# Antibody mutations at the surface of a DUF3263 protein

The surface this antibody Fv covers has two parts: a helical patch where charged side chains surround a short glycine-containing turn, and an acidic loop nearer the N-terminus. Both belong to the target, a DUF3263 domain-containing protein from Streptomycetaceae. All structures and outcomes here are computed, and none has been checked by experiment.

Target sequence: MTAAAPDPDAPDPDASAPDALDSGASDPGASAPDAALSDQERAVLAVERQSWPGPGAKERAIRERLGMSPVRYFQLLNALLDDRRALEEDPVTVNRLRRVREARRDRR

Starting antibody: VH: QVQLVQSGAEVKKPGASVKVSCKASGYTFTNHFIHWVRQAPGQGLEWMGYIDPDDDYTKYNEKFKGKATMTSDTSASTAYMELSSLRSDDTAVYYCARLSTGLLSGLAYWGQGTTVTVSS VL: DIVMTQSPSTLSASVGDRVTITCKASQSVLSRLAWYQQKPGKAPKLLISDASKLLSGVPSRFSGSGSGTEFTLTISSLQPDDFATYFCQQAGKYPLTFGQGTKLEIK

Here is the predicted structure of the unmutated complex.
């Protein structure tokens, strides 16, 4: 199994969408309403609002602040960039990352 | 349904080692850390560490460095914790656990616990 | 390490009572706090995550509040099934740490 994508700071258009088995719909976890981002989704955006001195520091923060692997993090981030709720909550971050993702797709 | 099923109870003598297993099902094993928590008889809960099964990255509570070794086998969806040089105060129930999806703080899924008894 | 201190250590109460258990952290954990119920011989059961988020399937008589260093678990009307030991746990900083527990006993 591959550990992580090679580009640590930008969404990768080749990154796979989150697995349906990993969605919150199958977990008995949060009883969250369907109108707002989860705390985990907000935390993903908060990590993206920060600058990181390098990919190692960001991956360590992802593990320790979010309790998840970097691979799953980037899957969730890519899905969030297509989520209207995320755009409404943090349009600056989401639009910036959408532009980065589109620039990478255009380079191909 | 997320499940964590642990190996059975163990009775050991001081100086021996034990390896506890935690088989996960109902989710993508490599997407979530496995945490280990112990509870000595009549005592509270102590976090021992976690393993990221995606790349075997581990974080240990400093108290258990050198005592505990955490590993995983992704082909078997199983996490392991080995305790070495057992002493009587290692007698405890050892749990594996996983965080809730979508939440940041709580361990929502727990194994049934593995009792390790260390006696002369 | 962040020390979590629960009070009281033992609480005697009757069915129907409103009970409150508090948890203090030695430094801020923001809202990164969970509450567990544990019955003898069983694994802990997560009731509340992130200070106030009630897990699916947990009765609505349970609620959590607080942020920073002080947190409260409240049971609004105690039921027979609620007699157990309760733990708080912080996730603001590793290592994760638990309170010493509160044993809720029938009066």
């Amino acid at each position: 199994m591959t550990a992580a994508a090679p580009d640590p700071d930008a969404p990768d258009p080749d990154a796979s969408a989150p697995d349906a088995l990993d969605s919150g719909a199958s977990d008995p976890g949060a009883s969250a309403p369907d109108a707002a981002l989860s705390d985990q989704e907000r935390a993903v955006l908060a990590v993206e609002r920060q600058s990181w001195p390098g990919p190692g520091a960001k991956e360590r923060a992802i593990r320790e602040r979010l309790g998840m692997s970097p691979v799953r993090y980037f899957q969730l981030l890519n899905a969030l960039l297509d989520d209207r709720r995320a755009l409404e909550e943090d349009p600056v971050t989401v639009n910036r990352l959408r532009r980065v993702r589109e620039a990478r797709r255009d380079r191909r | 349904q997320v499940q964590l099923v642990q190996s059975g109870a163990e009775v050991k003598k001081p100086g021996a080692s034990v390896k506890v297993s935690c088989k996960a099902s109902g989710y993508t094993f490599t997407n979530h850390f496995i945490h280990w928590v112990r509870q000595a008889p009549g005592q509270g809960l102590e976090w021992m560490g976690y393993i990221d099964p995606d790349d075997d990255y581990t974080k240990y509570n400093e108290k258990f460095k050198g005592k505990a070794t955490m590993t995983s086998d992704t082909s078997a969806s199983t996490a392991y914790m080995e305790l070495s040089s057992l002493r009587s105060d290692d007698t405890a129930v050892y749990y594996c656990a996983r965080l809730s999806t979508g939440l940041l703080s709580g361990l929502a899924y727990w194994g049934q616990g593995t009792t390790v008894t260390v006696s002369s | 390490d962040i020390v979590m201190t629960q009070s009281p250590s033992t609480l005697s109460a009757s069915v129907g009572d409103r009970v409150t258990i508090t948890c203090k952290a030695s430094q801020s954990v923001l809202s990164r706090l969970a509450w567990y119920q544990q019955k003898p011989g069983k694994a802990p059961k997560l009731l509340i995550s992130d200070a106030s988020k009630l897990l699916s399937g947990v009765p609505s008589r349970f609620s959590g509040s607080g942020s920073g260093t002080e947190f409260t678990l409240t049971i609004s009307s105690l039921q027979p099934d609620d007699f157990a030991t309760y733990f708080c746990q912080q996730a603001g900083k590793y290592p994760l740490t638990f309170g010493q527990g509160t044993k809720l006993e029938i009066k």

Numbering runs sequentially along each chain. At the start, heavy-chain F33 lies against the turn, target G67 to S69, while heavy-chain D52, D55 and Y57 gather around target R63. Each mutant is compared with the parent, the best design so far.

## Light-chain Y94->M

Can methionine replace this CDR-L3 tyrosine? Predicted binding is reduced. The tyrosine rests against target E64, and with the flexible methionine the antibody has no reliable pose, suggesting that the ring helps seat this parent.

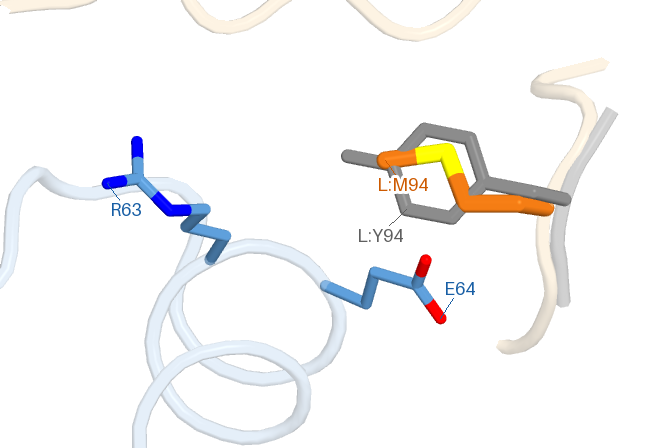
Light-chain Y94->M, with the old side chain gray, the new one orange, and target R63 and E64 blue. Dashes in these pictures mark polar contacts in a single prediction; only those that persist from model to model count as bonds in the text.

## Heavy-chain Y57->E / light-chain S56->N

What follows from glutamate in CDR-H2 and asparagine in CDR-L2? The pair reduces predicted binding. Heavy-chain Y57 leans on target R63, whereas light-chain S56 only grazes target P28 and G29. The mutant cannot be placed confidently; losing the ring is a plausible cause, but neither mutation is tested alone.

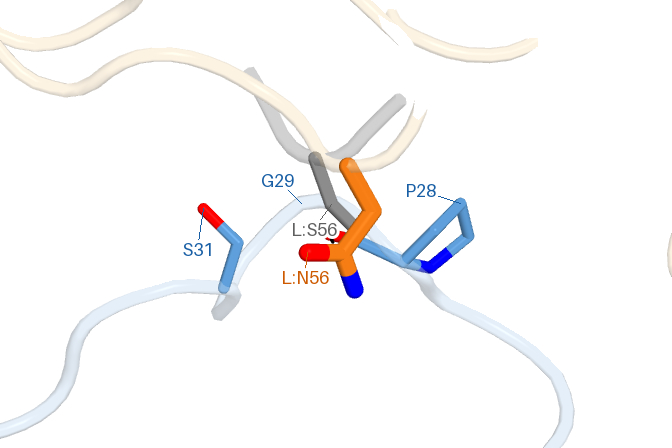
Light-chain S56->N near target P28, G29 and S31.

## Heavy-chain F33->D / Y57->F

How does aspartate in CDR-H1 fare alongside phenylalanine in CDR-H2? Predicted binding is reduced, and the pose is uncertain. Heavy-chain F33 covers target R63, G67, M68 and S69, where burying a charge may be costly. Heavy-chain Y57 also loses its hydroxyl, so the blame cannot be assigned.

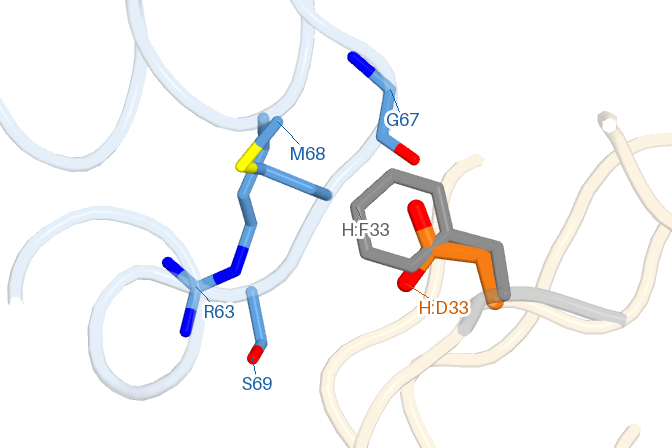
Heavy-chain F33->D laid onto the parent's pose, with target R63, G67, M68 and S69.

## Heavy-chain D54->F

Does phenylalanine suit this CDR-H2 site? It reduces predicted binding. The aspartate touches target V71, seemingly a good partner for a hydrophobic ring, yet no dependable pose emerges. The ring may be too bulky.

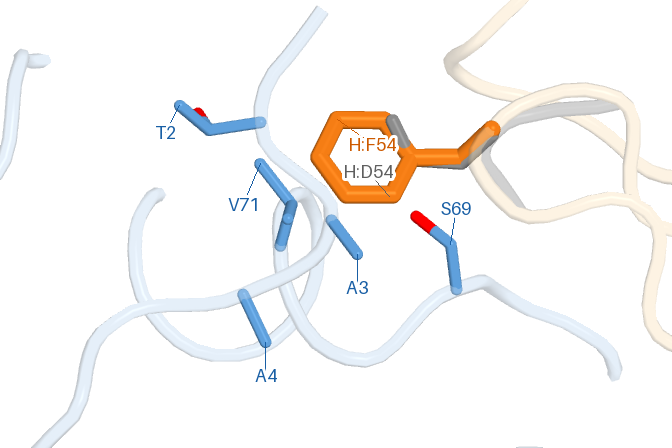
Heavy-chain D54->F laid onto the parent's pose, near target S69 and V71.

## Heavy-chain N31->Y

What does tyrosine do at this CDR-H1 position? Predicted binding is essentially unchanged. The asparagine lies against target R72; in a different pose, the tyrosine only brushes target S69, R72 and Q75. The parent stays.

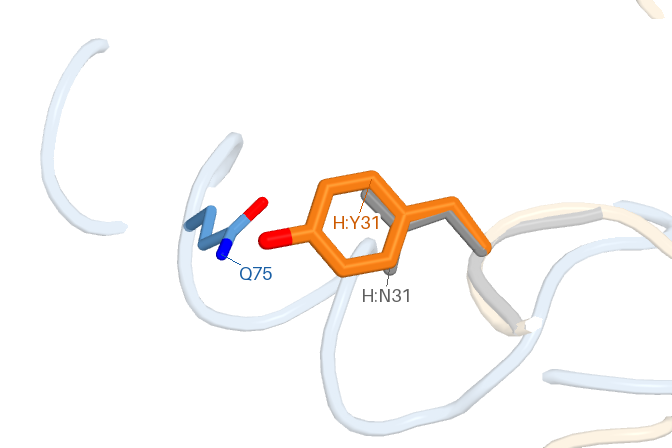
Heavy-chain N31->Y near target Q75, with the parent laid onto the new pose.

## Light-chain Y94->F

What if the CDR-L3 tyrosine loses only its hydroxyl? The result is reduced predicted binding. A ring remains available for target E64, but the complex cannot be modelled confidently. The hydroxyl may matter in this parent, although no hydrogen bond from it is seen.

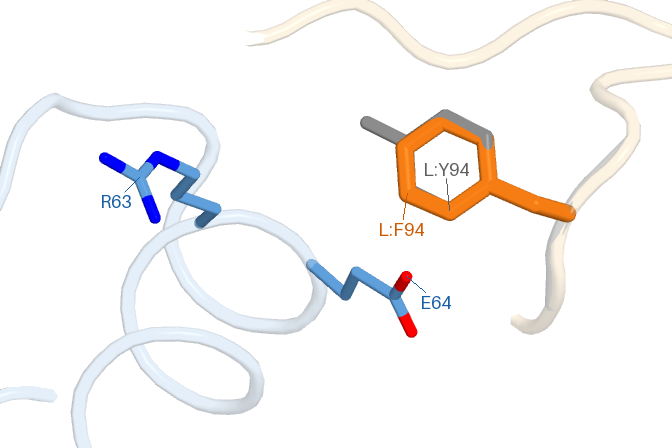
Light-chain Y94->F laid onto the parent's pose, beside target R63 and E64.

## Light-chain Y94->E

And glutamate at the same site? Predicted binding is again reduced, with no trustworthy pose. An acid replaces the ring next to target E64, so charge repulsion may add to the cost of losing tyrosine.

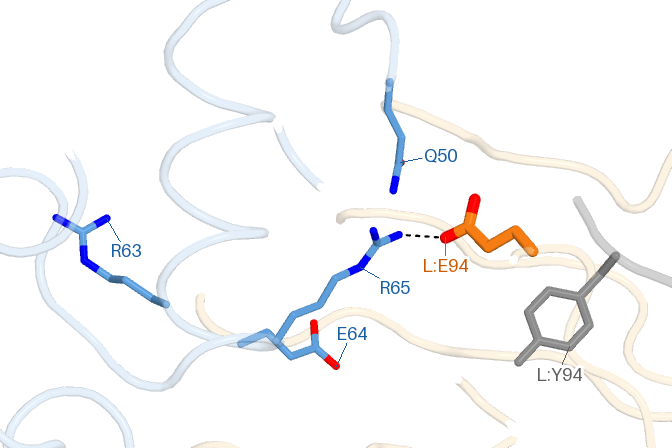
Light-chain Y94->E with target Q50, R63, E64 and R65.

## Heavy-chain S100->D

How does an acid fare in CDR-H3? It leaves predicted binding about the same. The serine skims target D27 and G29, while the aspartate hydrogen-bonds to target S26. As the pose shifts, heavy-chain H32 gains a hydrogen bond to target D22 and heavy-chain L104 leaves target A43, so gains and losses may cancel.

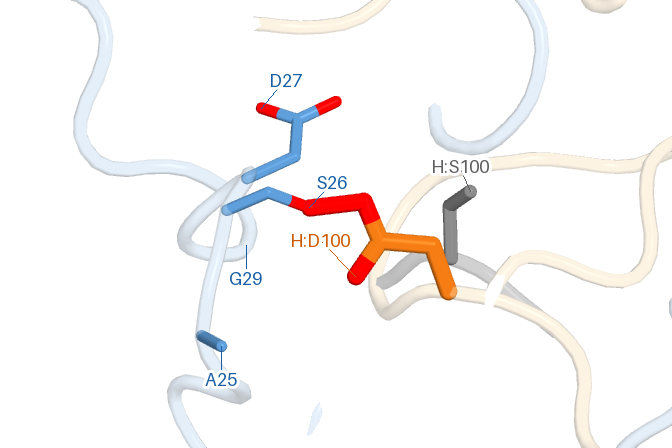
Heavy-chain S100->D among target A25, S26, D27 and G29.

## Heavy-chain D55->E

Does lengthening this CDR-H2 acid matter? Predicted binding is effectively unchanged. Both acids form a salt bridge with target R63, and glutamate also reaches target P70. Charge seems to count more than length here.

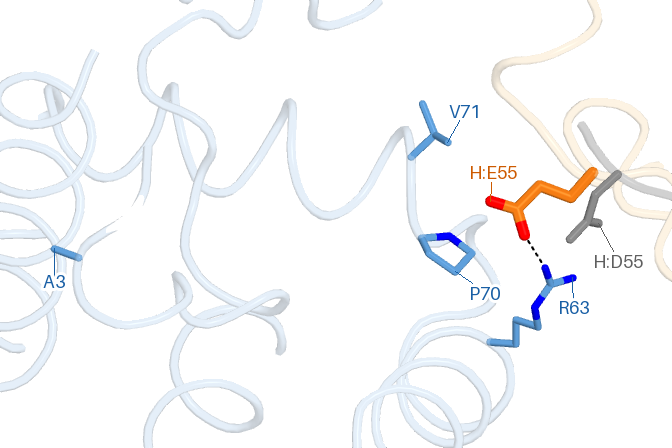
Heavy-chain D55->E with target R63, P70 and V71.

## Heavy-chain T28->H

What comes of histidine early in CDR-H1? Predicted binding holds about steady. The threonine has a backbone hydrogen bond with target D22. Histidine hydrogen-bonds to target D19 and lies against D19, L21 and D22, while heavy-chain H32 gains a bond to target D22. These added contacts do not explain the flat result.

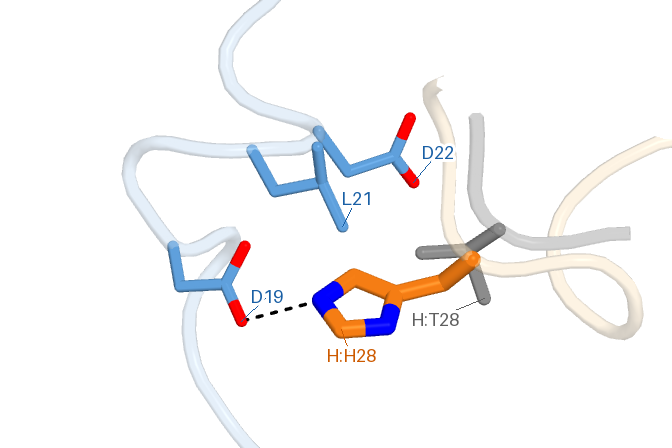
Heavy-chain T28->H beside target D19, L21 and D22.

## Heavy-chain Y57->D

Can aspartate stand in for the CDR-H2 tyrosine? This mutation reduces predicted binding and leaves the pose unresolved. An acid could in principle pair with target R63, but heavy-chain D52 and D55 already do. A ring against the arginine appears more useful than further charge.

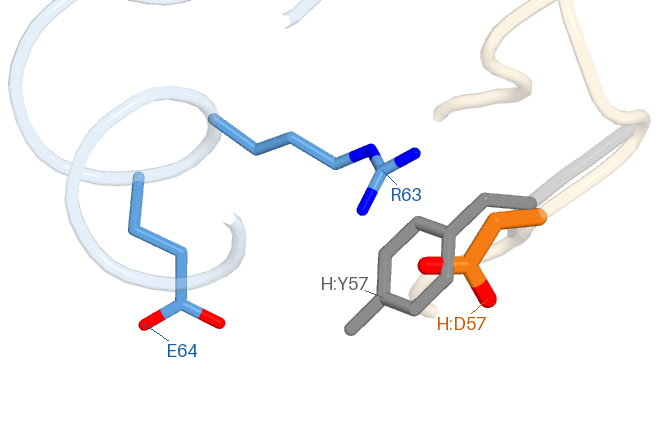
Heavy-chain Y57->D laid onto the parent's pose, with target R63 and E64.

## Heavy-chain F33->I / light-chain Y94->M

What happens with isoleucine in CDR-H1 and methionine in CDR-L3? Predicted binding is greatly improved, and this mutant becomes the parent. In a different pose, heavy-chain I33 keeps contact with target R63, G67 and M68, gives up S69, and makes a backbone-to-backbone hydrogen bond with G67. Light-chain M94 touches target E64, as tyrosine did.

The smaller isoleucine may let the backbones approach. Since light-chain Y94->M alone reduces predicted binding, isoleucine makes the difference when methionine is present. Whether it would do as well without methionine is unknown.

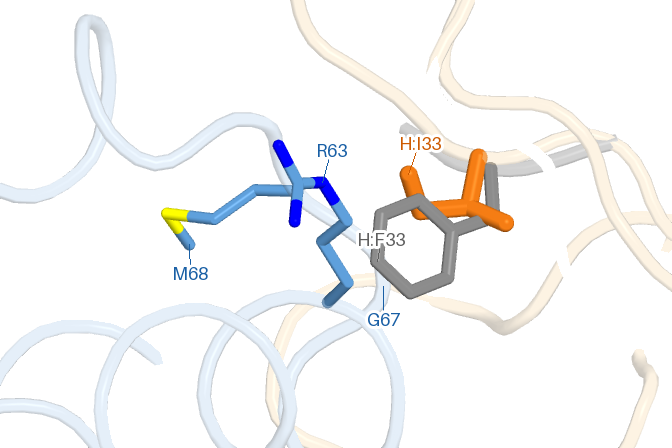
Heavy-chain F33->I with target R63, G67 and M68, the parent laid onto the new pose.

## Heavy-chain L104->Y

How does a larger, aromatic residue fare here in CDR-H3? Predicted binding is roughly unchanged. The parent's leucine now rests on target R65, whereas tyrosine makes only glancing contact with target D39 and R65. The shifted pose brings heavy-chain D54 against target V71, perhaps compensating.

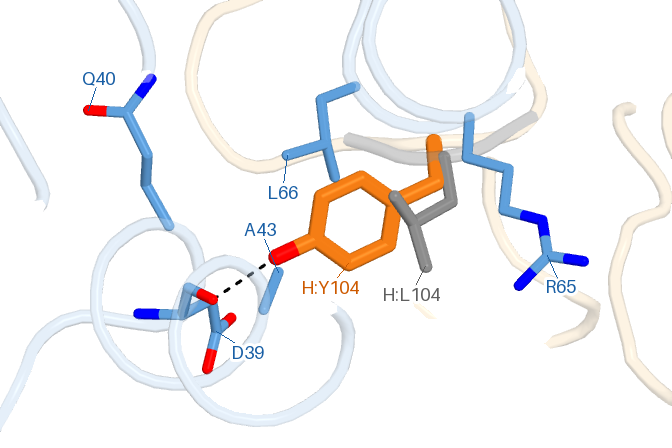
Heavy-chain L104->Y near target D39, R65 and L66, with the parent laid onto the new pose.

## Heavy-chain L104->S

And a small, polar residue at that position? Serine improves predicted binding and is carried forward. Leucine's packing against target R65 gives way to a hydrogen bond between the two backbones. The pose shifts, and heavy-chain L103 settles against target A43, R65 and L66, although heavy-chain I33 loses touch with target M68. Less bulk may let the loop sit closer.

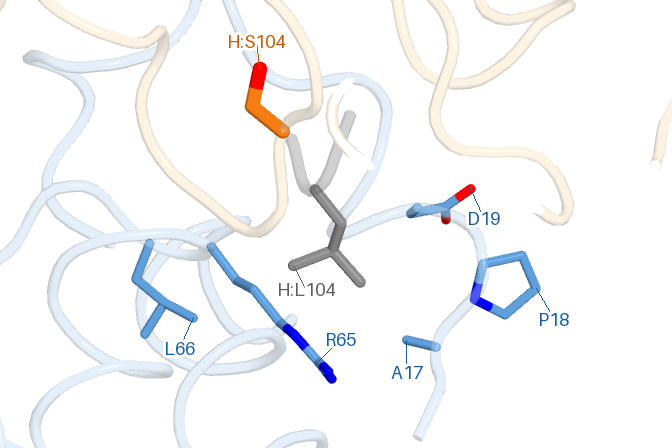
Heavy-chain L104->S with target A17, P18, D19, R65 and L66.

## Light-chain K53->R

Does exchanging one basic residue for another affect CDR-L2's contribution? Predicted binding stays much the same. Lysine has no consistent partner, while arginine hydrogen-bonds to the backbone of target A17. In the shifted pose heavy-chain H32 also bonds to target D27. Extra bonds to this probably flexible loop may be worth little.

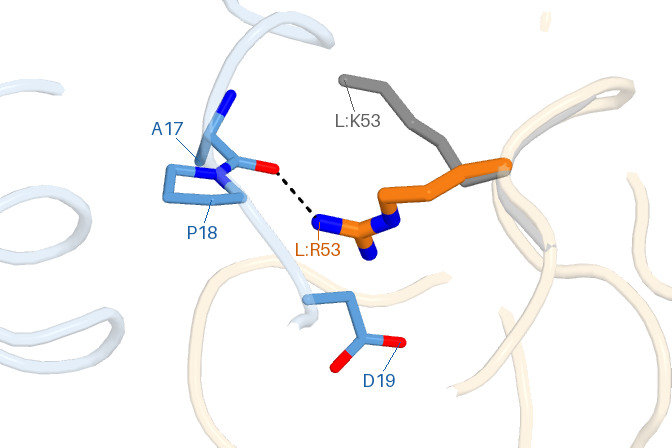
Light-chain K53->R near target A17, P18 and D19, with the parent laid onto the new pose.

## Light-chain L55->V

What about shortening this CDR-L2 leucine? Predicted binding is practically unchanged. The pose shifts, but neither side chain keeps any contact with the target, which fits the neutral result.

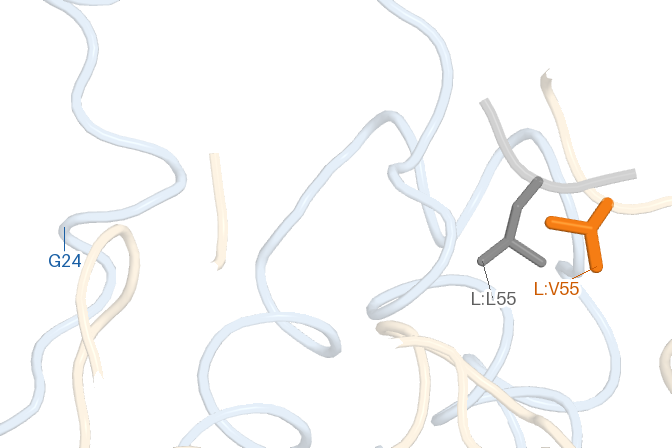
Light-chain L55->V with target G24.

## Heavy-chain I33->R / Y57->F

What do arginine in CDR-H1 and phenylalanine in CDR-H2 do together? Predicted binding is sharply reduced. Heavy-chain R33 touches target G67 and hydrogen-bonds to the backbone of target R63, but isoleucine's backbone bond to G67 is gone. Heavy-chain F57 still lies against R63.

As the pose shifts, heavy-chain Y50 loses contact with target R63, and heavy-chain D52 loses both its salt bridge to R63 and its contact with target S69. Heavy-chain L103 gains contact with target D39. A long, positive side chain beside the target's arginine plausibly disrupts this cluster, though the mutations are not separated.

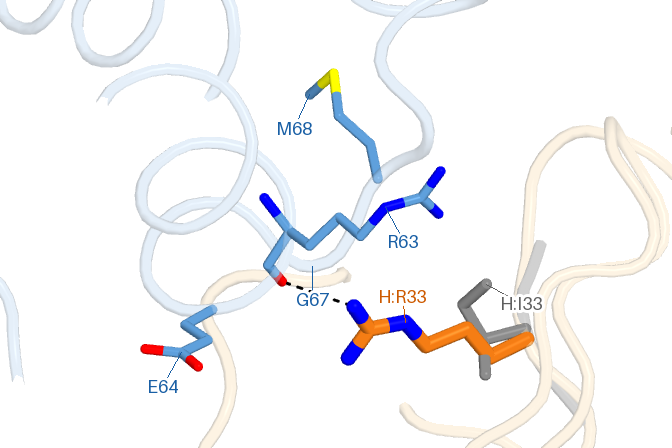
Heavy-chain I33->R with target R63, E64, G67 and M68, the parent laid onto the new pose.

## Heavy-chain N31->Y

How does this CDR-H1 tyrosine fare in the current parent? Predicted binding is improved, and the mutation is kept. Like asparagine, tyrosine lies against target R72, and its backbone now hydrogen-bonds to that of target S69. The pose shifts, adding packing between heavy-chain T101 and target D22. The same mutation is neutral in the starting antibody, so its value appears to depend on the intervening mutations.

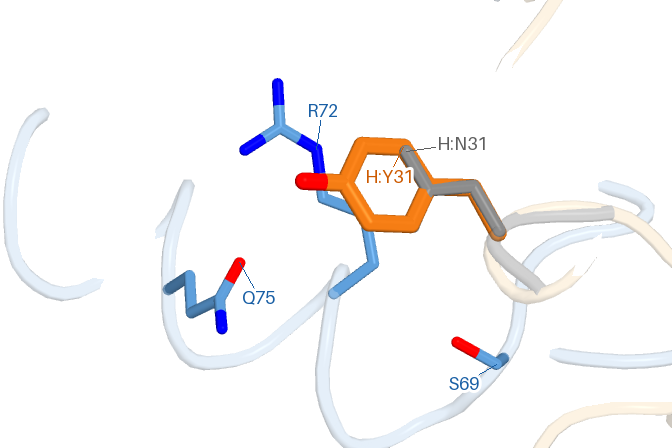
Heavy-chain N31->Y with target S69, R72 and Q75, the parent laid onto the new pose.

## What the target wants from a binder

The best design carries heavy-chain N31->Y / F33->I / L104->S and light-chain Y94->M, and its predicted binding is greatly improved over the start, with a confidently modelled interface.

Final antibody: VH: QVQLVQSGAEVKKPGASVKVSCKASGYTFTYHIIHWVRQAPGQGLEWMGYIDPDDDYTKYNEKFKGKATMTSDTSASTAYMELSSLRSDDTAVYYCARLSTGLSSGLAYWGQGTTVTVSS VL: DIVMTQSPSTLSASVGDRVTITCKASQSVLSRLAWYQQKPGKAPKLLISDASKLLSGVPSRFSGSGSGTEFTLTISSLQPDDFATYFCQQAGKMPLTFGQGTKLEIK

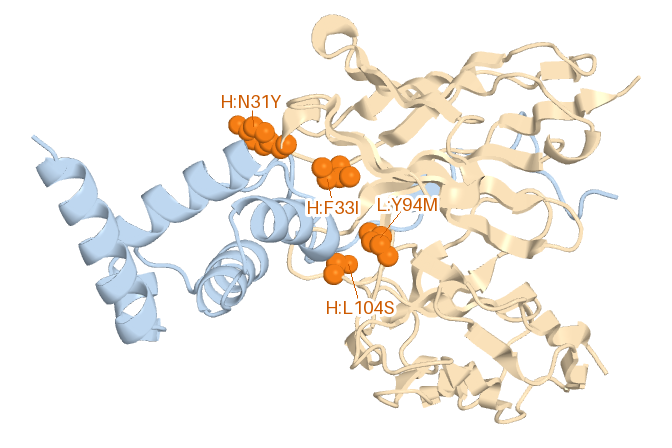
The whole final complex, with the target pale blue, the antibody pale orange, and side chains that differ from the start as orange spheres.

The predictions favor close backbone contact around the target's turn: heavy-chain Y31, I33 and S104 hydrogen-bond to target S69, G67 and R65, respectively. On the heavy chain, that suggests an aromatic residue at 31 once the pose suits it, a compact hydrophobic one at 33, and a small one at 104 beside the hydrophobic L103.

Around target R63 they favor acids at heavy-chain 52 and 55, with tyrosines at 50 and 57. Heavy-chain R98, T101 and Y109 hold target D22 through charge and hydrogen bonds, while extra bonds to that loop bring little. Against target E64, light-chain 94 does best as tyrosine in the starting antibody, and methionine succeeds only alongside heavy-chain I33.

The predictions argue against a bulky ring at heavy-chain 54, an acid at heavy-chain 57 or light-chain 94, and, on the evidence of paired mutations only, either charge at heavy-chain 33.